The binder, a nanobody, covers a patch of a Nudix hydrolase domain-containing protein from the Patescibacteria group. Strands, helices and loops all contribute to this surface, which mixes aromatic and aliphatic side chains with charged ones. Structures and outcomes alike are computed rather than measured, so every verdict on binding is a prediction.

Target sequence: MEEKINNRPAIGVATVVVKNKKILIGRDTRKGKDVYGVPGGHWENGESLKECAVREVKEESGIKCDNIKLISVYDFYREDKQKNYVTIGMKADYQSGELKNLKEEGRLEWDWYSVDEALKLNLFPADKILIKRYSSGVIFE

Starting binder: EVQLVESGGGLVQAGGSLRLSCVASGIRVIYSFLAWYRQPPGNERDWVATILQDVISYADSVKGRFTVSRDNAKNTLYLQMNSLEPEDTATYYCWDYFTDIWGQGTLVTVSS

Predicted structure:
Amino acid sequence: MEEKINNRPAIGVATVVVKNKKILIGRDTRKGKDVYGVPGGHWENGESLKECAVREVKEESGIKCDNIKLISVYDFYREDKQKNYVTIGMKADYQSGELKNLKEEGRLEWDWYSVDEALKLNLFPADKILIKRYSSGVIFE
Amino acid sequence: EVQLVESGGGLVQAGGSLRLSCVASGIRVIYSFLAWYRQPPGNERDWVATILQDVISYADSVKGRFTVSRDNAKNTLYLQMNSLEPEDTATYYCWDYFTDIWGQGTLVTVSS
Repeated sequence: MEEKINNRPAIGVATVVVKNKKILIGRDTRKGKDVYGVPGGHWENGESLKECAVREVKEESGIKCDNIKLISVYDFYREDKQKNYVTIGMKADYQSGELKNLKEEGRLEWDWYSVDEALKLNLFPADKILIKRYSSGVIFE
Repeated sequence: EVQLVESGGGLVQAGGSLRLSCVASGIRVIYSFLAWYRQPPGNERDWVATILQDVISYADSVKGRFTVSRDNAKNTLYLQMNSLEPEDTATYYCWDYFTDIWGQGTLVTVSS
């Protein structure tokens, strides 16, 4: 029996965290080749979108952020999942904490990049759009 | 079963052009997060270009010389390589991010 209810679109939150004019970028080495991105994950029941942004940044990178603002909405289709995805893009300010860089294989490695440095990386496409919108001030097109 | 098959490699003189093809099966290129990578002889595999929907990115070393495109009817990803340099000599691979499947590669040799 096919489960139709599990094939609804997914909503994710991705966050550009800013510290001293640099942005937080992670290197994901778990795929077959490095792809870079900002902190993010699925929006869960029982939290606001802003709470999701704060939670995902803390869980993945170990830092706290505040001043969360919506700056992007981007959608794409994942054929392997038969599912549309919507990524809600946020801007946040670094508040406190130290980066949690994992030493174990297949984990995320976080560092601070200028926008110019970040845009030269093999970025996940939704995160590239988010970073461009952060740098240009254009929220939605 | 997902498969990616590259072709179009060969020997070309510096300044020349070459178009690589990556024919996909088991996925549709219109929805795929696809990339080109290259492995120069004796070196690690380097990222070249990425495409998902209308978002295309290039490594700095190829920007302005290489162009990614796709033909959805033929389910094929292309890499158009212009103004080739000896440093572009490598085995070129296509890769699908979501399935983590690589092609077998196609060799490009650029002579001076």

Numbering is sequential along each chain and follows no antibody scheme. At the outset, the binder's CDR1 lies against target Y77, E79, F124 and P125, while CDR2 reaches target Y74, F76, P125, K128 and I129. CDR3 meets target K31, V35, F76, R78 and F124, and the framework touches target K33, K120, L121 and N122. All mutations are in the binder, and each candidate is made from, and compared with, the best design so far.

Were the binder to take on F33N in CDR1 and Q53V in CDR2, the predicted result would be a loss of binding. The F33 ring rests on target F124 and P125, whereas asparagine reaches only the proline. Valine gives up Q53's contact with target F76 and merely grazes target Y74. Either loss of packing could be responsible, and neither mutation is kept.

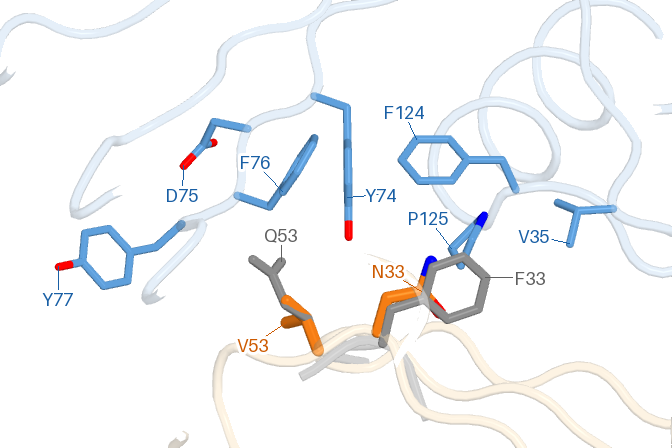
F33N and Q53V near target Y74, F76, F124 and P125, with old side chains gray, new ones orange and target residues blue. In every panel, a dashed line is a polar contact in that particular model; some don't hold up in repeat predictions, and the text doesn't count them.

Predicted binding after V55K, in CDR2, is far worse than that of the starting design. Valine sits against target Y74, P125 and I129, but lysine retains only I129. Binder L52 also leaves target F76, and binder I56 loses its backbone hydrogen bond to target K128. A long, charged side chain seems to suit this largely nonpolar spot poorly, so valine stays.

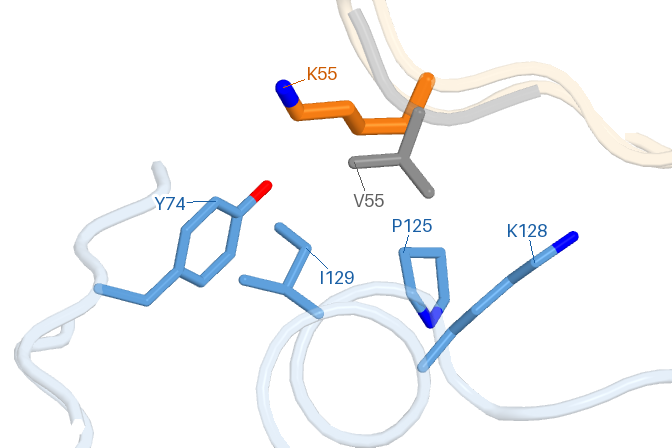
V55K with target Y74, P125, K128 and I129.

If the binder is edited by L52M, also in CDR2, it is expected to bind more strongly. Both side chains lie against target F76 and P125, so the contacts alone do not explain the gain. Unbranched, flexible methionine may fit between the two rings more comfortably. This candidate becomes the best design so far.

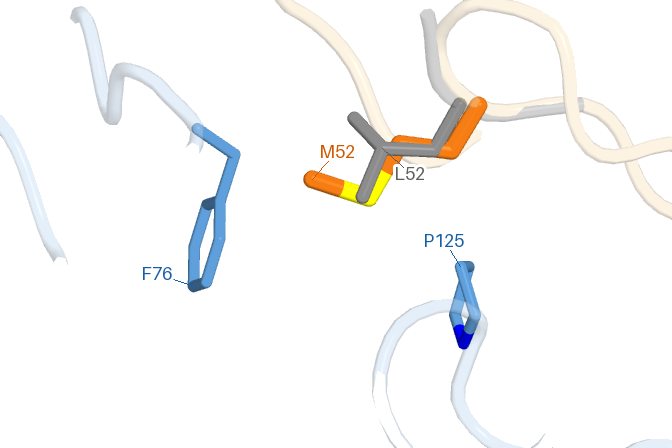
L52M with target F76 and P125.

In the presence of the CDR3 mutations F98W and T99I, modelled binding appears enhanced. Tryptophan keeps phenylalanine's target partners, F76, R78 and F124, while offering them a broader ring. Isoleucine settles against target D80, which threonine hardly reaches. The added packing may outweigh the loss of polar links from binder Y37 and D100 to target K33. Both mutations are carried forward.

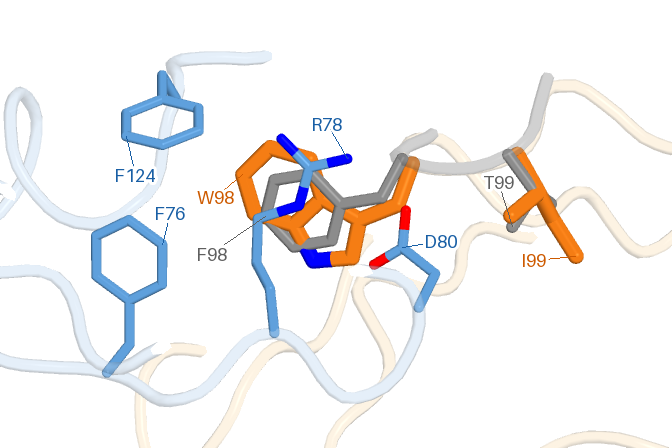
F98W and T99I with target F76, R78, D80 and F124.

Were the binder to adopt T50Y, I56L and S57D in CDR2 with Y97F in CDR3, a loss of binding would be expected. Y50 trades threonine's hydrogen bond to target N122 for one to the target L123 backbone, and touches target L123 and P125. L56 keeps the backbone bond to target K128, and D57 turns serine's hydrogen bond with that lysine into a salt bridge. However, F97 loses target K31, and binder D60 parts from target K120. No single cause can be assigned, and the set is dropped.

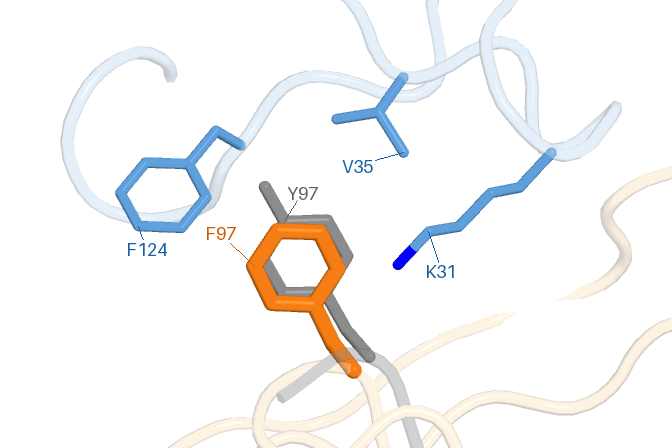
Y97F with target K31, V35 and F124.

Computed binding after D100E, in CDR3, is on par with that of the best design so far. Either acid only brushes target K31, so the extra methylene finds no new partner. Binder Y97 replaces binder Y37 in hydrogen bonding to target N122, and some packing on target K31 and K33 lapses. Aspartate is retained.

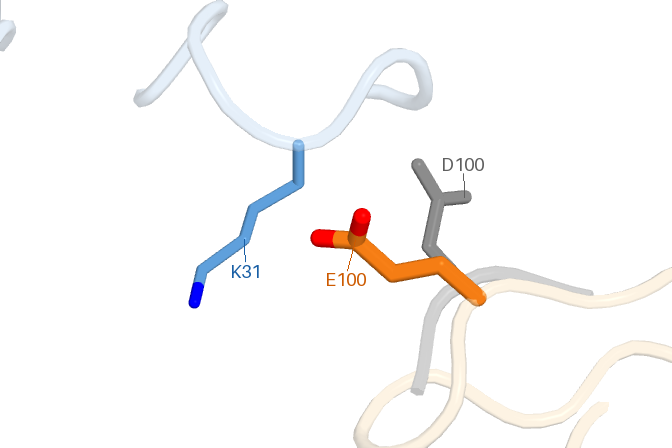
D100E with target K31.

If the binder is edited by S57R in CDR2 and I99V in CDR3, it is predicted to bind far less strongly. Arginine bonds to the backbone of target L119 and L121, but puts a positive charge beside target K128, serine's former partner. The backbone bond from binder I56 to that lysine also disappears. Since V99 still touches target D80, charge repulsion is the likelier explanation. Both mutations are discarded.

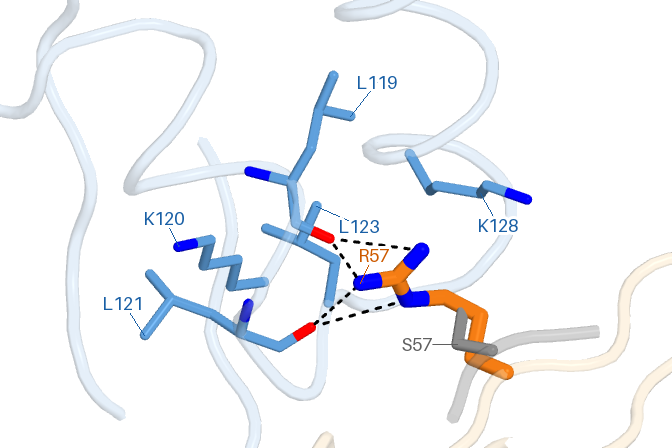
S57R with target L119, L121 and K128.

In the presence of F33G, V55E, Y97F and I99K, spanning all the CDRs, modelled binding appears greatly diminished. Glycine has no side chain to cover target F124 and P125. E55 forms salt bridges with target K128 and K132 but abandons target Y74 and P125. F97 lets go of target K31, while K99 stays against target D80. The new ion pairs apparently cannot repay the lost nonpolar packing, and the candidate is set aside.

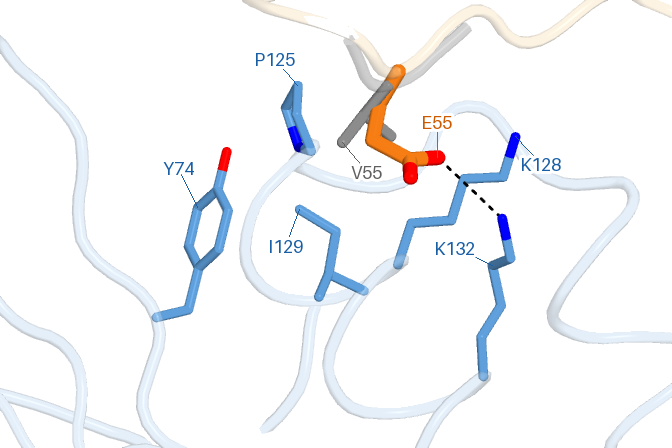
V55E with target Y74, P125, K128, I129 and K132.

Were the binder to take on I30R and F33Y in CDR1 with W95Y and Y97F in CDR3, the predicted result would be an improvement in binding. Position 30 has no lasting target contact either way, and Y33 preserves the ring contact with target F124 and P125. Y95 moves from target K31 and V35 to K33, while F97 exchanges target K31 and F124 for K33 and keeps V35. Binder Y37 and D100 regain their polar links to target K33. Closer engagement of that lysine may underlie the gain, though no mutation can be credited alone. The whole set is carried forward.

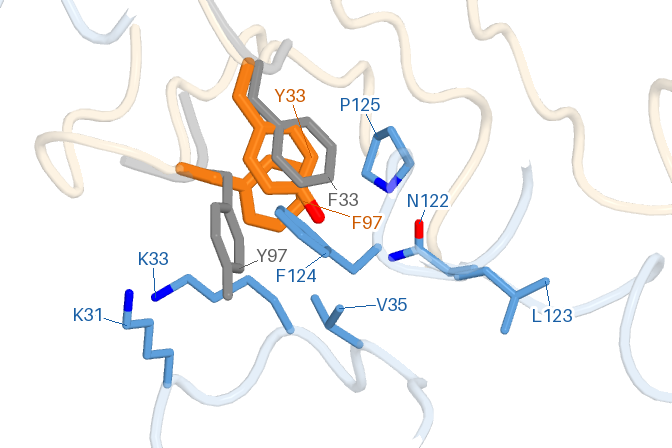
Y97F and F33Y with target K31, K33, V35, F124 and P125.

Predicted binding after I27G and Y33W, both in CDR1, matches that of the best design so far. Position 27 scarcely reaches target E79 in either form. W33 adds target V35 to F124 and P125, while binder V55 slips off target Y74. Position 33 seems to accommodate a larger ring without clear benefit, and neither mutation is adopted.

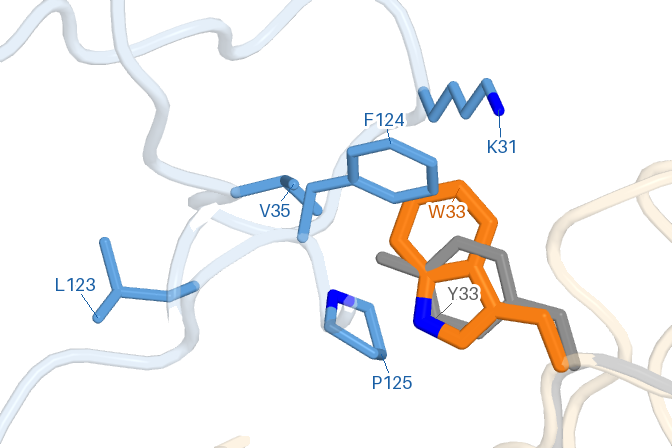
Y33W with target V35, F124 and P125.

If the binder is edited by I27M in CDR1 and I56V in CDR2, it is expected to bind about as strongly. M27 remains at the fringe of target E79. Position 56 bonds to target K128 through the binder's main chain, which valine supplies as well as isoleucine. The design is left unchanged.

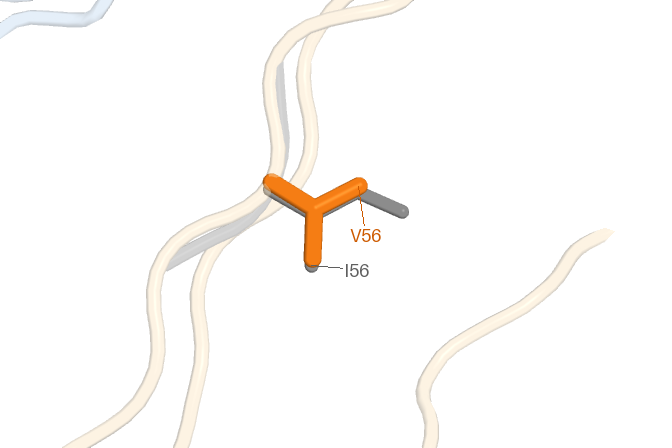
I56V, with no target residue close enough to be drawn.

In the presence of R28L, in CDR1, modelled binding appears unaffected. Leucine forfeits arginine's salt bridge with target E79 but keeps the packing and the backbone hydrogen bond. The ion pair therefore seems to add little, perhaps because water competes for both charges. Arginine remains in place.

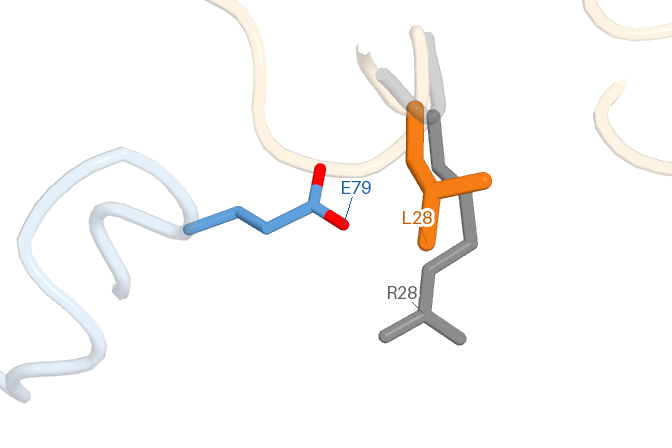
R28L with target E79.

Were the binder to take on I99T, restoring the original CDR3 residue, essentially no change in binding would be expected. Threonine loses isoleucine's contact with target D80 at no evident cost. This suggests that F98W supplied the earlier joint gain, although the surrounding sequence has since changed. I99 is retained.

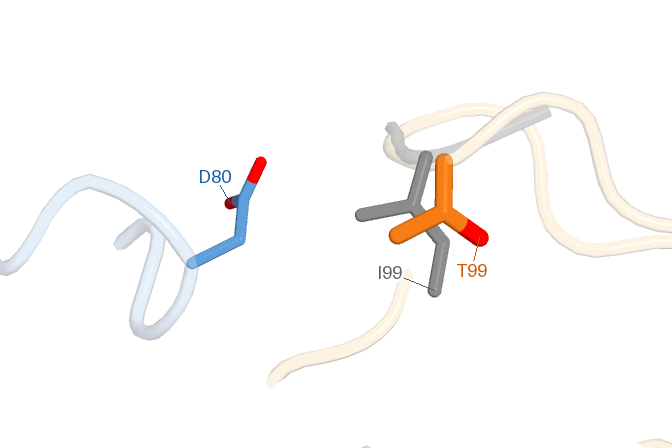
I99T with target D80.

Computed binding after the reversions M52L and Y95W is worse than that of the best design so far. Methionine here spans target Y74, F76 and P125, whereas leucine reaches only P125. W95 still meets target K33, but binder F97 no longer does. The decline agrees with the earlier advantage of methionine, though position 95 may contribute. Neither reversion is kept.

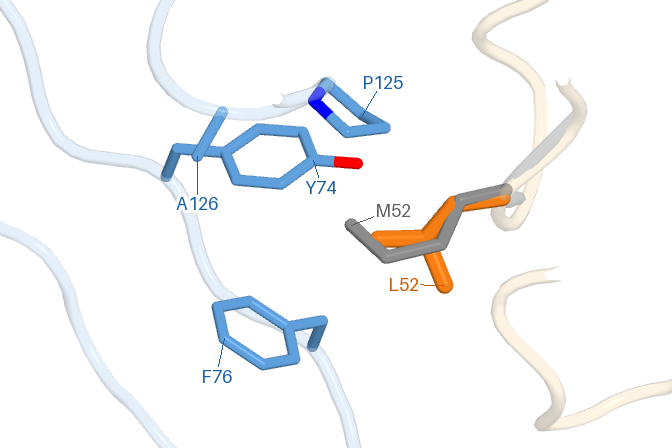
M52L with target Y74, F76, P125 and A126.

If the binder is edited by M52I and W98Y, it is predicted to bind far less strongly. I52 keeps only target P125, losing Y74 and F76. Y98 holds on to target R78 but loses F76 and F124. Binder Q53 and V55 shed contacts too. Both mutations withdraw from target F76, so uncovering this aromatic patch plausibly explains the drop. M52 and W98 stay.

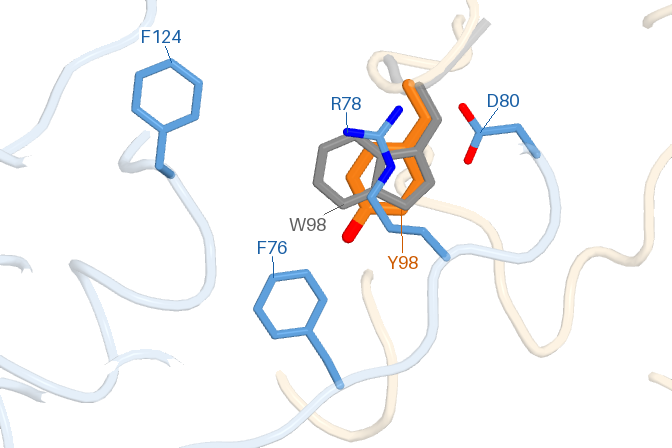
W98Y with target F76, R78, D80 and F124.

In the presence of the reversions Y33F, M52L, Y95W and F97Y, modelled binding appears diminished. F33 has the same partners as tyrosine, and L52 loses target Y74. W95 adds target V35 to K33, while Y97 exchanges target K33 for F124. These modest shifts do not single out a cause, although leucine at 52 is again in the poorer design. The reversions are dropped.

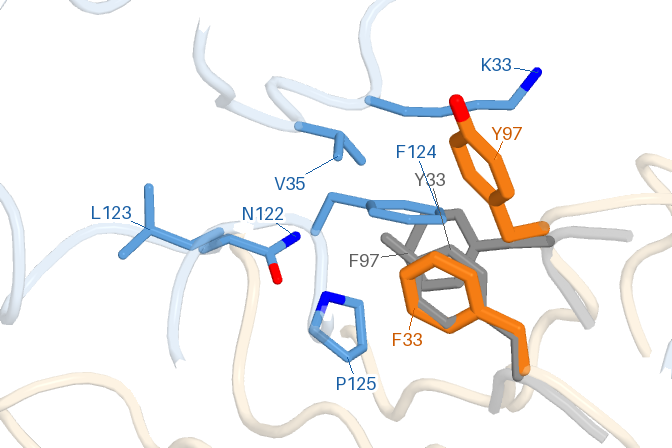
F97Y and Y33F with target K33, V35, F124 and P125.

Were the binder to adopt V55K and I56M, the predicted result would be a large loss of binding. Of valine's target partners, Y74, P125, K128 and I129, lysine keeps only the last. M56 lacks the backbone bond to target K128. Because V55K alone also broke that bond and fared similarly, lysine is probably the main cause. Neither mutation is carried forward.

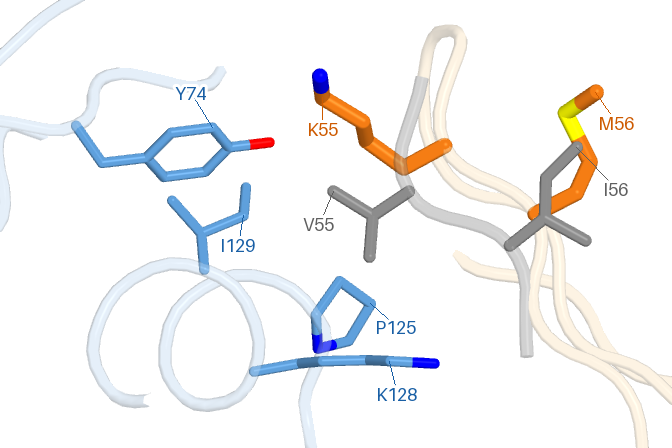
V55K and I56M with target Y74, P125, K128 and I129.

Predicted binding after Q53R and I56T, both in CDR2, is level with that of the best design so far. Like glutamine, arginine touches target F76 and bonds to the target D75 backbone. It packs against target Y74, whose hydrogen bond passes to binder D54. T56 preserves the backbone bond to target K128. With these interactions largely conserved, the design stays as it is.

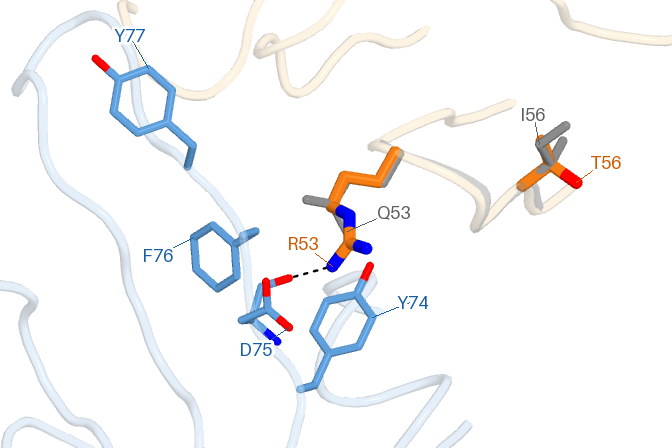
Q53R and I56T with target Y74, D75, F76 and Y77.

The best design overall carries I30R, F33Y, L52M, W95Y, Y97F, F98W and T99I. It has a confidently modelled interface and is predicted to bind far better than the starting design.

Final binder: EVQLVESGGGLVQAGGSLRLSCVASGIRVRYSYLAWYRQPPGNERDWVATIMQDVISYADSVKGRFTVSRDNAKNTLYLQMNSLEPEDTATYYCYDFWIDIWGQGTLVTVSS

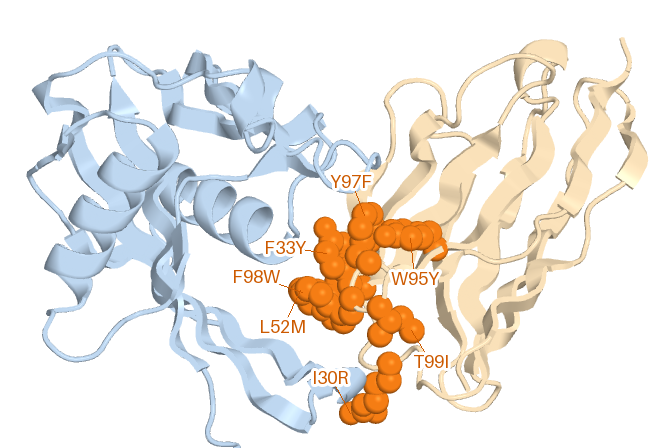
The final complex, with the target pale blue, the binder pale orange and side chains that differ from the start as orange spheres.

The predictions favor a binder that covers the target's nonpolar patch of Y74, F76, F124, P125 and I129. On the binder, this calls for flexible methionine at 52, compact valine at 55, an aromatic ring at 33 and, most likely, tryptophan at 98. Around that core, they favor a long polar side chain at 53 that reaches the target D75 backbone, serine at 57 beside target K128, and an intact backbone bond from position 56 to that lysine. Binder Y95 and F97, favored only as part of a set, join Y37 and D100 around target K33. Binder positions 27, 28, 56, 99 and 100 tolerate some variation.

The predictions disfavor a charged residue at binder position 55, even one that forms salt bridges. With less certainty, since these mutations came with others, they also disfavor arginine at 57, a small side chain at 33, and isoleucine at 52 paired with tyrosine at 98. On this surface, close nonpolar packing is expected to matter more than additional ion pairs.